Side-chain substitutions in a minibinder against a Bradyrhizobium formyl transferase domain

A tyrosine on a helix marks the binding site of the target, a formyl transferase N-terminal domain-containing protein from Bradyrhizobium. Around it lie hydrophobic patches, charged side chains and several loops. All structures and binding effects described here are computed predictions, and none has been measured.

Target sequence: MFEGLVLLTEAAEQVALSRILRSHRPDLTIRPVSGTEELRGIETAFLRNARLVAFASTAIVPADLLASLGYGAYNFHPGPPNYPGWAPAHFALYDRASEFGVTFHAMIEQVDAGTIFDVASFPIPETCGLLGLGELTYTHLLKLFGAWQAQLATEPVLVPRRTMPWSGRTNTRRSYRDACEIPLDISRDELWRRMRAFGGNHYGISPTISLHGVAFTATSPENA

Starting binder, 64 residues: MPDDFLELDDDEDFSGLSEEQKEGMLKFYEKYAKLIAKDPDNPKYKKALKLMFRYRVGQGSFFK

A model of the two together, with the target as the first chain:
């Protein structure tokens, strides 16, 4: 009986994912948005008969908007349950994880804490760097969306296919910045561990040393 | 043709694509979205998915 769907994702996926969902319910009113300001522009009457679906989005859904959704909010997180929060692929590489994954879960006010409905896991190839891991993660995230496309568009109540708890420390932007603050006495192994995980100036943040108040930021052809 | 980006020898270097080629890649993804989501491991879609991911990274928006 729900009539609307808020699709929270970047502009690049908005048309494609809307087409997928509408193929199961041509009468579904889809409101694609990419950020919190656009979310705040959606009228409450629409939300009461709507579901929210987020796909690899960094936008925060306000608590009052979550409470207004008549059919819940669901997220496709680009990380497994042991990597809740920010930058999951980066921290998995730092930890030298052998497996990674993607998670489909209900959204609540606390980030990456709602009921898990499904997961997919895959091995991290031994030679895989961040960009290779990201390519695998994107493919598996779209595959997981594909597995739920009909239910997201047609079922007023979703049923978990696979329930398990979140089990990792929730990383933050601050966690990432802290890992990029390189102490002068860092070991060779720890430096390369951080360069593999946090190199490449993602989010405008790179491994950096500070010497007498002057910042020196790492660059590497292999990481650029 | 909107799918000319599929024939590029240097498809690993998204920064080398013209604006028309980037537009073609996005239109291909949009047009074939249902087929890609059904079988994203299909080698025929691998280049498109890789370029979509690289587009997202260039926007600073995937790994967060």

That tyrosine, target Y138, meets binder Y29 from helix 2, L49, M52 and F53 from helix 3, and F62 from the C-terminal loop. Each candidate is made from, and compared with, the best design so far, called the parent.

(1) Applied to this binder, L to A at position 49 is predicted to be neutral for binding. In helix 3, leucine rests against target Y138 and T139, whereas alanine only grazes T139. Helix 2 contacts also rearrange, and the larger side chain appears dispensable. The parent is kept.

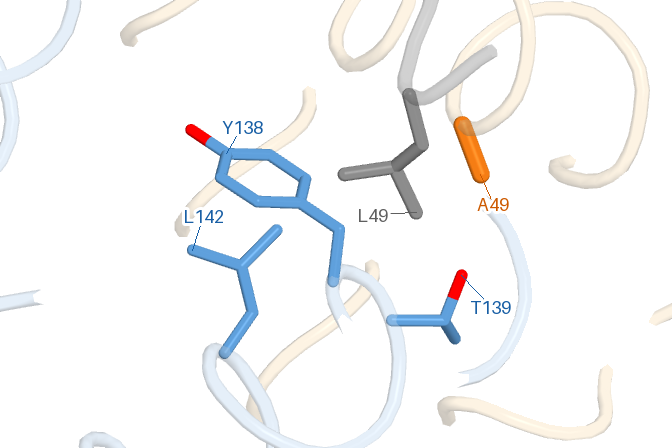
L to A at position 49, with the old side chain gray, the new one orange, and target Y138, T139 and L142 blue. The close-ups each come from a single predicted structure, whose polar contacts are dashed; the text follows the consensus of the predictions, so the two can differ.

(2) For K to H at position 50 with R to Y at position 54, computed binding is weaker. In helix 3, histidine keeps the contact with target E135 and adds a hydrogen bond, but tyrosine loses the salt bridge to E135 and most contact with target L131. The binder also shifts. Removing both positive charges beside a glutamate may be the cost.

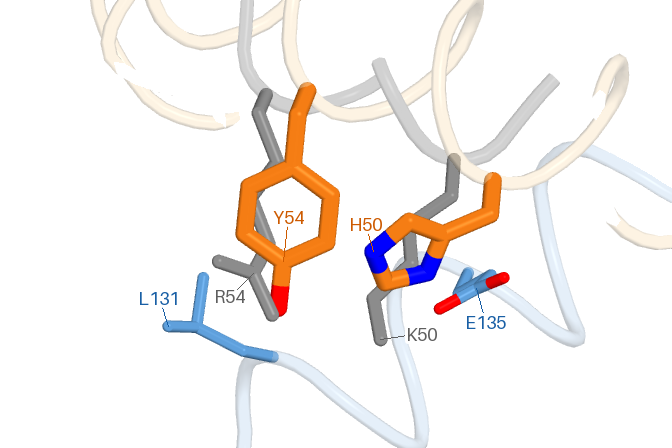
K to H at position 50 and R to Y at position 54, with target L131 and E135.

(3) A to K at position 33 with F to A at position 53 puts predicted binding far below the parent's. In helix 2, lysine finds no stable partner where alanine met target A16 and I20. In helix 3, the new alanine still touches target E135 and Y138 but no longer reaches L131 or G134. Either loss of nonpolar packing could be responsible.

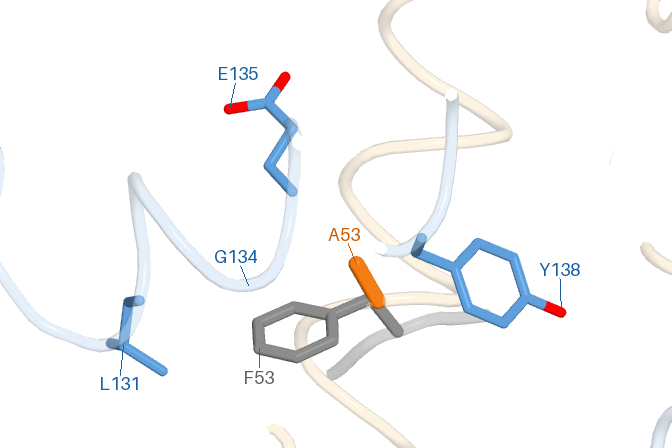
F to A at position 53, with target L131, G134, E135 and Y138.

(4) Applied together, A to W at position 33 and A to M at position 37 are predicted to be detrimental. Tryptophan adds target L17 and L142 to alanine's contacts, and methionine stays on L142. Binder Y29 and L49 lose packing, however, suggesting that the combined bulk on helix 2 disturbs the surrounding fit.

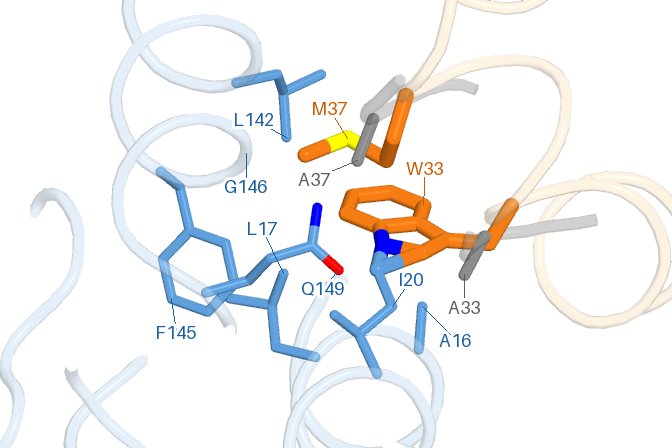
A to W at position 33 and A to M at position 37, with target A16, L17, I20 and L142.

(5) Weaker binding is computed for I to L at position 36 with F to V at position 62. Either residue at 36, in helix 2, only brushes target L142. In the loop, phenylalanine lies against target A56, P78, T137 and Y138, while valine scarcely reaches A56 and P78. The missing ring is the likelier cause.

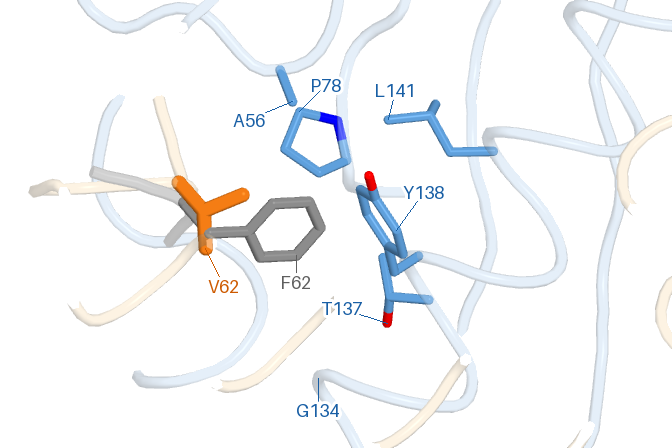
F to V at position 62, with target A56, P78, T137 and Y138.

(6) K to L at position 31 with F to S at position 63 sends predicted binding sharply down. In the parent, K31 in helix 2 hardly meets target R19, while F63 sits against target A89, H90 and G134 and forms a backbone hydrogen bond with A87. The candidate cannot be placed reliably, so only the old contacts implicate the lost ring.

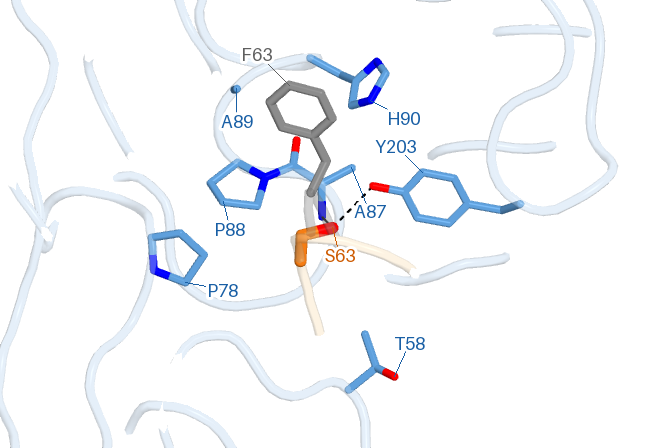
F to S at position 63, with target A87, A89 and H90.

(7) In combination, F to D at position 53 and F to H at position 62 are predicted to be highly detrimental. Both phenylalanines contact target Y138, and their polar replacements yield no dependable binding geometry. Lost hydrophobic packing and an aspartate near target E135 are plausible causes.

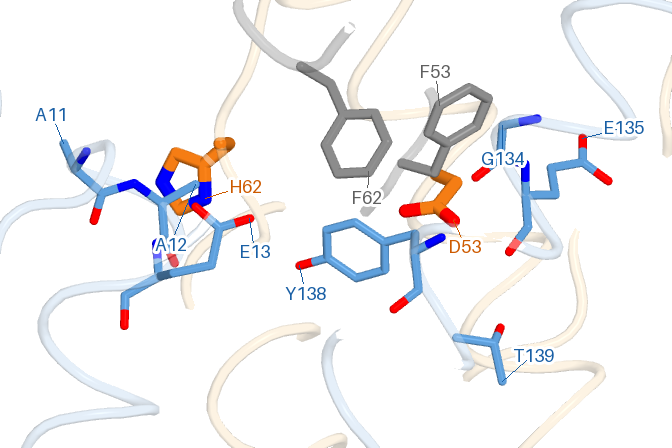
F to D at position 53 and F to H at position 62, laid onto the parent's pose, with target G134, E135 and Y138.

(8) For Y to L at position 29 with F to I at position 63, computed binding is much weaker. Leucine gives up the hydrogen bond to target Y138 and the packing against L142. Isoleucine leaves target A87, A89 and H90 for L130 and H202, while staying on G134. Both positions lose an aromatic ring, and their effects are not separated.

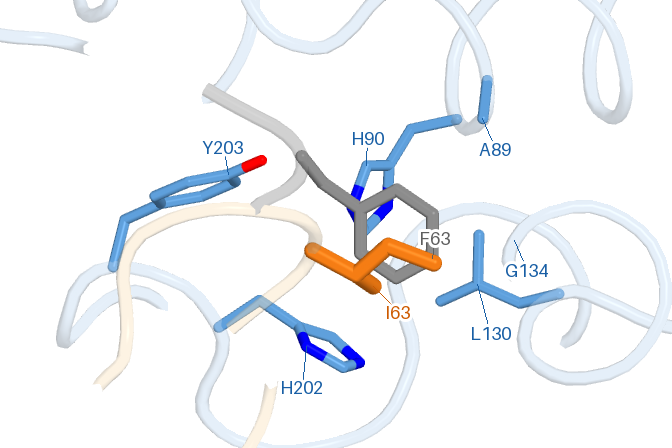
F to I at position 63, with target A89, H90, L130, G134 and H202.

(9) M to V at position 52 leaves predicted binding level with the parent, which is kept. Valine loses methionine's contact with target A12 but remains against Y138. A smaller hydrophobic side chain seems sufficient at this helix 3 position.

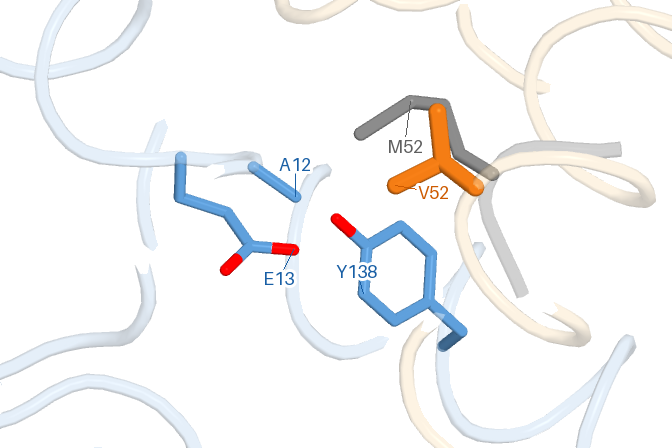
M to V at position 52, with target A12, E13 and Y138.

(10) Applied to the same parent, M to K at position 52 is predicted to be strongly detrimental. Lysine hydrogen-bonds to the backbone of target A12 and touches E13, but leaves Y138, which also loses its hydrogen bond to binder Y29. Set beside valine, this suggests that position 52 needs nonpolar contact with the target tyrosine and accommodates a charge poorly.

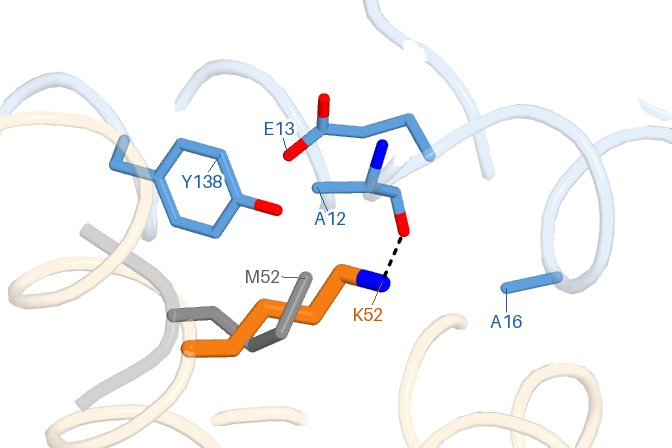
M to K at position 52, with target A12, E13, A16 and Y138.

(11) Tighter binding is computed for E to V at position 12 with A to L at position 37. Binder position 12, in a loop, has no lasting target contact before or after. At 37, alanine touches only target L142, whereas leucine also reaches I20 and G146. Better filling of this hydrophobic patch is the likely reason, although neither substitution is tested alone. Both pass into the new parent.

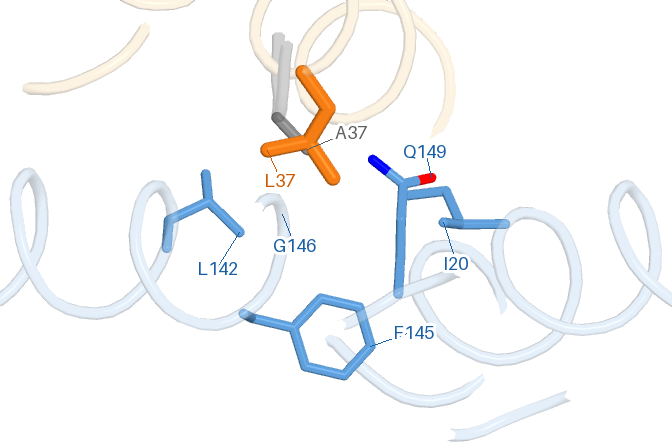
A to L at position 37, with target I20, L142 and G146.

(12) Y to L at position 29 with K to I at position 64 leaves predicted binding about flat. Leucine retains target A12 but loses the hydrogen bonds to E13 and Y138. The terminal lysine only skims target Y203, while isoleucine lies against A89, L130 and G134 and hydrogen-bonds through its backbone to A89, H90 and Y203. A gain may offset a loss, or both may be minor. The parent stands.

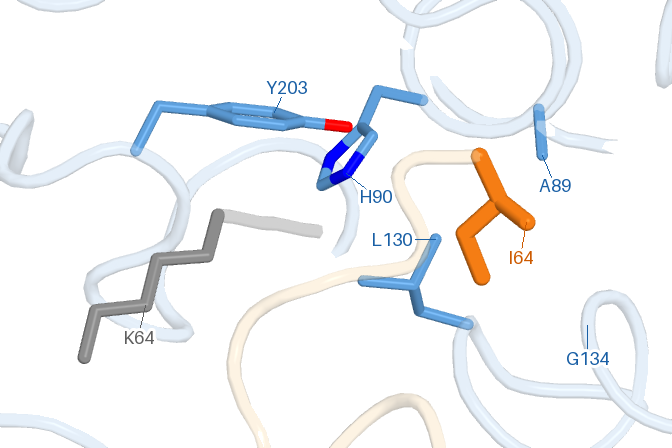
K to I at position 64, with the parent laid onto the new pose beside target A89, H90, L130, G134 and Y203.

(13) Applied together, D to P at position 9 and S to T at position 61 are predicted to be beneficial. Both are in binder loops. Position 9 makes no consistent target contact in either form, and threonine touches target E10 as serine does. Elsewhere, binder K64 gains a salt bridge to target E10, while binder Y29 loses its hydrogen bonds. The contacts give no clear explanation, though stiffer loops could contribute. Both substitutions are carried forward.

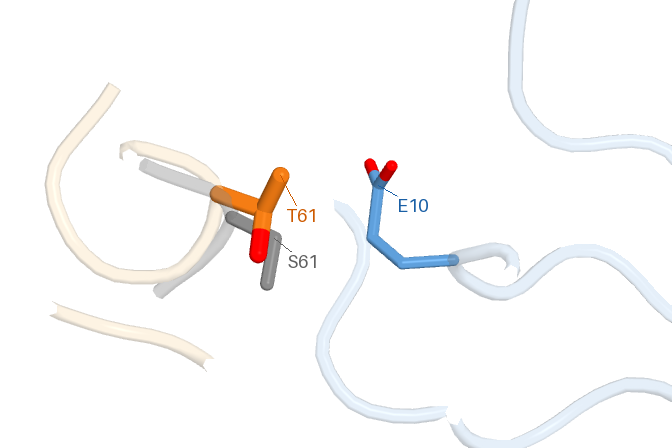
S to T at position 61, with target E10.

(14) For M to F at position 25, computed binding is tighter. Neither side chain holds a target contact, but binder Y29, a turn along helix 2, regains packing against target A16 and its hydrogen bond to Y138. Phenylalanine may act indirectly by settling the helix. This candidate becomes the parent.

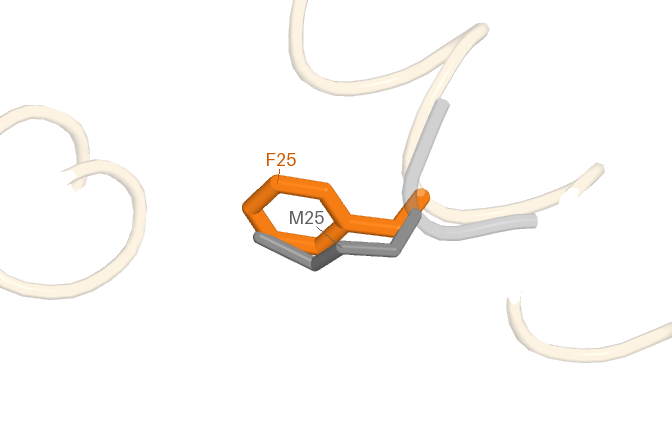
M to F at position 25, with no target residue near enough to draw.

(15) F to L at position 53 with R to M at position 56 drops predicted binding far below the parent's. Leucine keeps target G134 and E135 but loses L131 and Y138. Methionine, also in helix 3, touches target A12, E13 and Y138. It cannot replace arginine's salt bridge to E13 or its hydrogen bonds to target T9 and the target backbone at F55 and A56. Both losses may contribute.

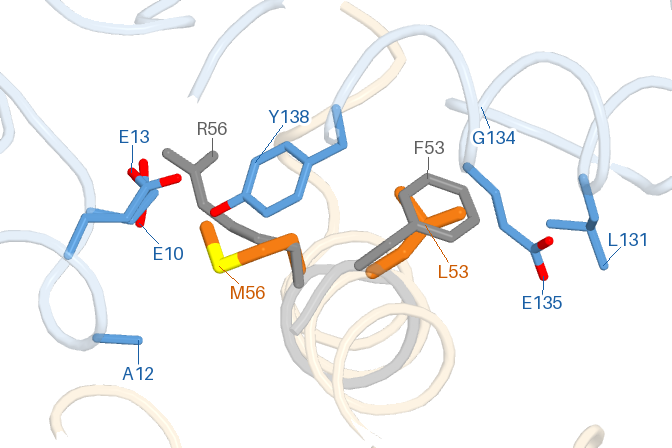
F to L at position 53 and R to M at position 56, with target E10, E13, L131 and Y138.

(16) On this parent, R to M at position 54 and F to Y at position 63 are predicted to be jointly neutral. Methionine forfeits the salt bridge to target E135. Tyrosine preserves the ring's contacts with target H90, L130 and H202, adds A89 and G134, and hydrogen-bonds to the backbone of L130 and G134. Either the salt bridge matters little or the new contacts compensate. Neither substitution is kept.

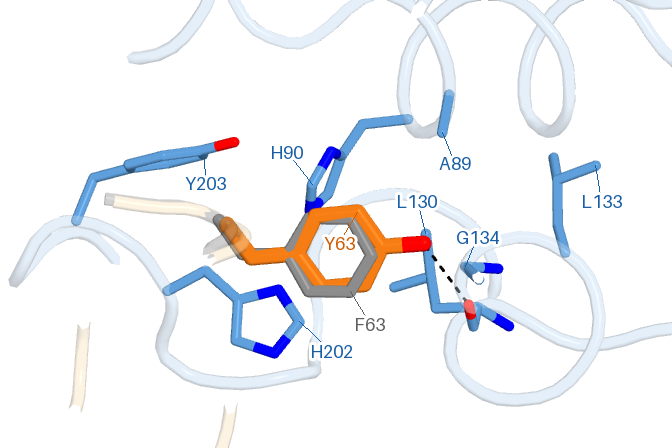
F to Y at position 63, with target H90, L130, G134 and H202.

(17) Weaker binding is computed for L to D at position 26 with F to Y at position 63. In helix 2, leucine covers target A12, whereas aspartate only grazes A11 and V15. Tyrosine stays on target H90 and trades L130 and H202 for A89 and G134, hydrogen-bonding to the G134 backbone. Since candidate 16 tolerates this tyrosine, the charge beside a nonpolar surface is the likelier cause.

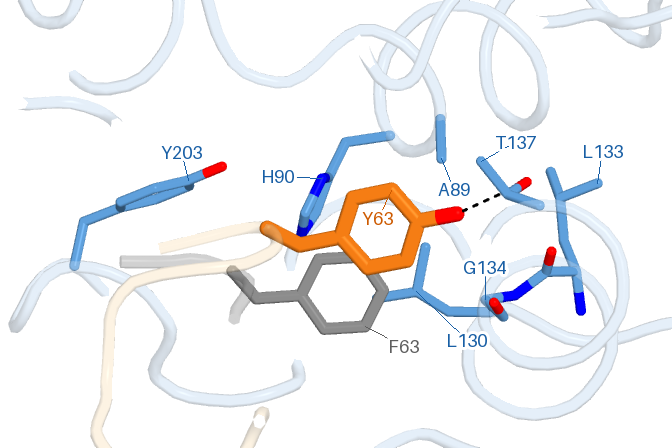
F to Y at position 63, with target A89, H90, L130 and G134.

The best design overall is candidate 14, which differs from the start by P9, V12, F25, L37 and T61. Its interface is modelled with confidence, and its predicted binding is far stronger than that of the starting binder.

Final sequence: MPDDFLELPDDVDFSGLSEEQKEGFLKFYEKYAKLILKDPDNPKYKKALKLMFRYRVGQGTFFK

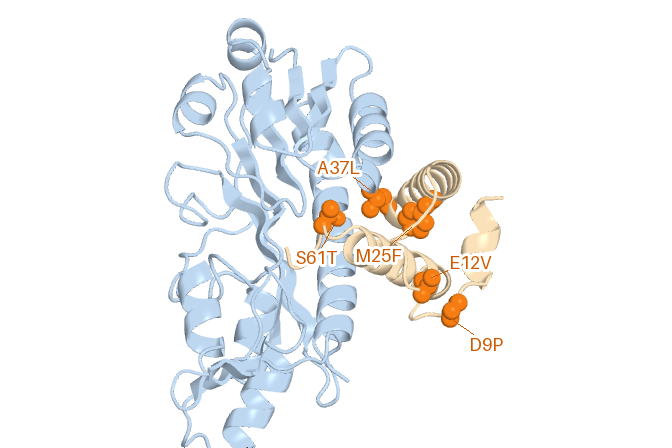
The final complex, with the target pale blue, the binder pale orange, and side chains that differ from the start as orange spheres.

Against this target, the predictions favor hydrophobic cover around Y138, supplied by binder F53, F62 and a nonpolar residue at 52, either methionine or valine. They also favor an aromatic ring at binder position 63 against target H90, leucine at 37 against target I20 and L142, and leucine at 26 over target A12. Binder R56 provides a polar anchor at target E13 and the nearby backbone, and binder F25 appears to help without direct contact. Binder position 49 tolerates alanine, while 29, 54 and 64 accept change in some pairings.

The predictions disfavor lysine at binder position 52, aspartate at 26, large side chains at 33, smaller or non-aromatic replacements at 53, 62 and 63, loss of the arginine at 56, and removal of both positive charges beside target E135. Apart from those at positions 25, 49 and 52, these preferences are inferred from paired substitutions.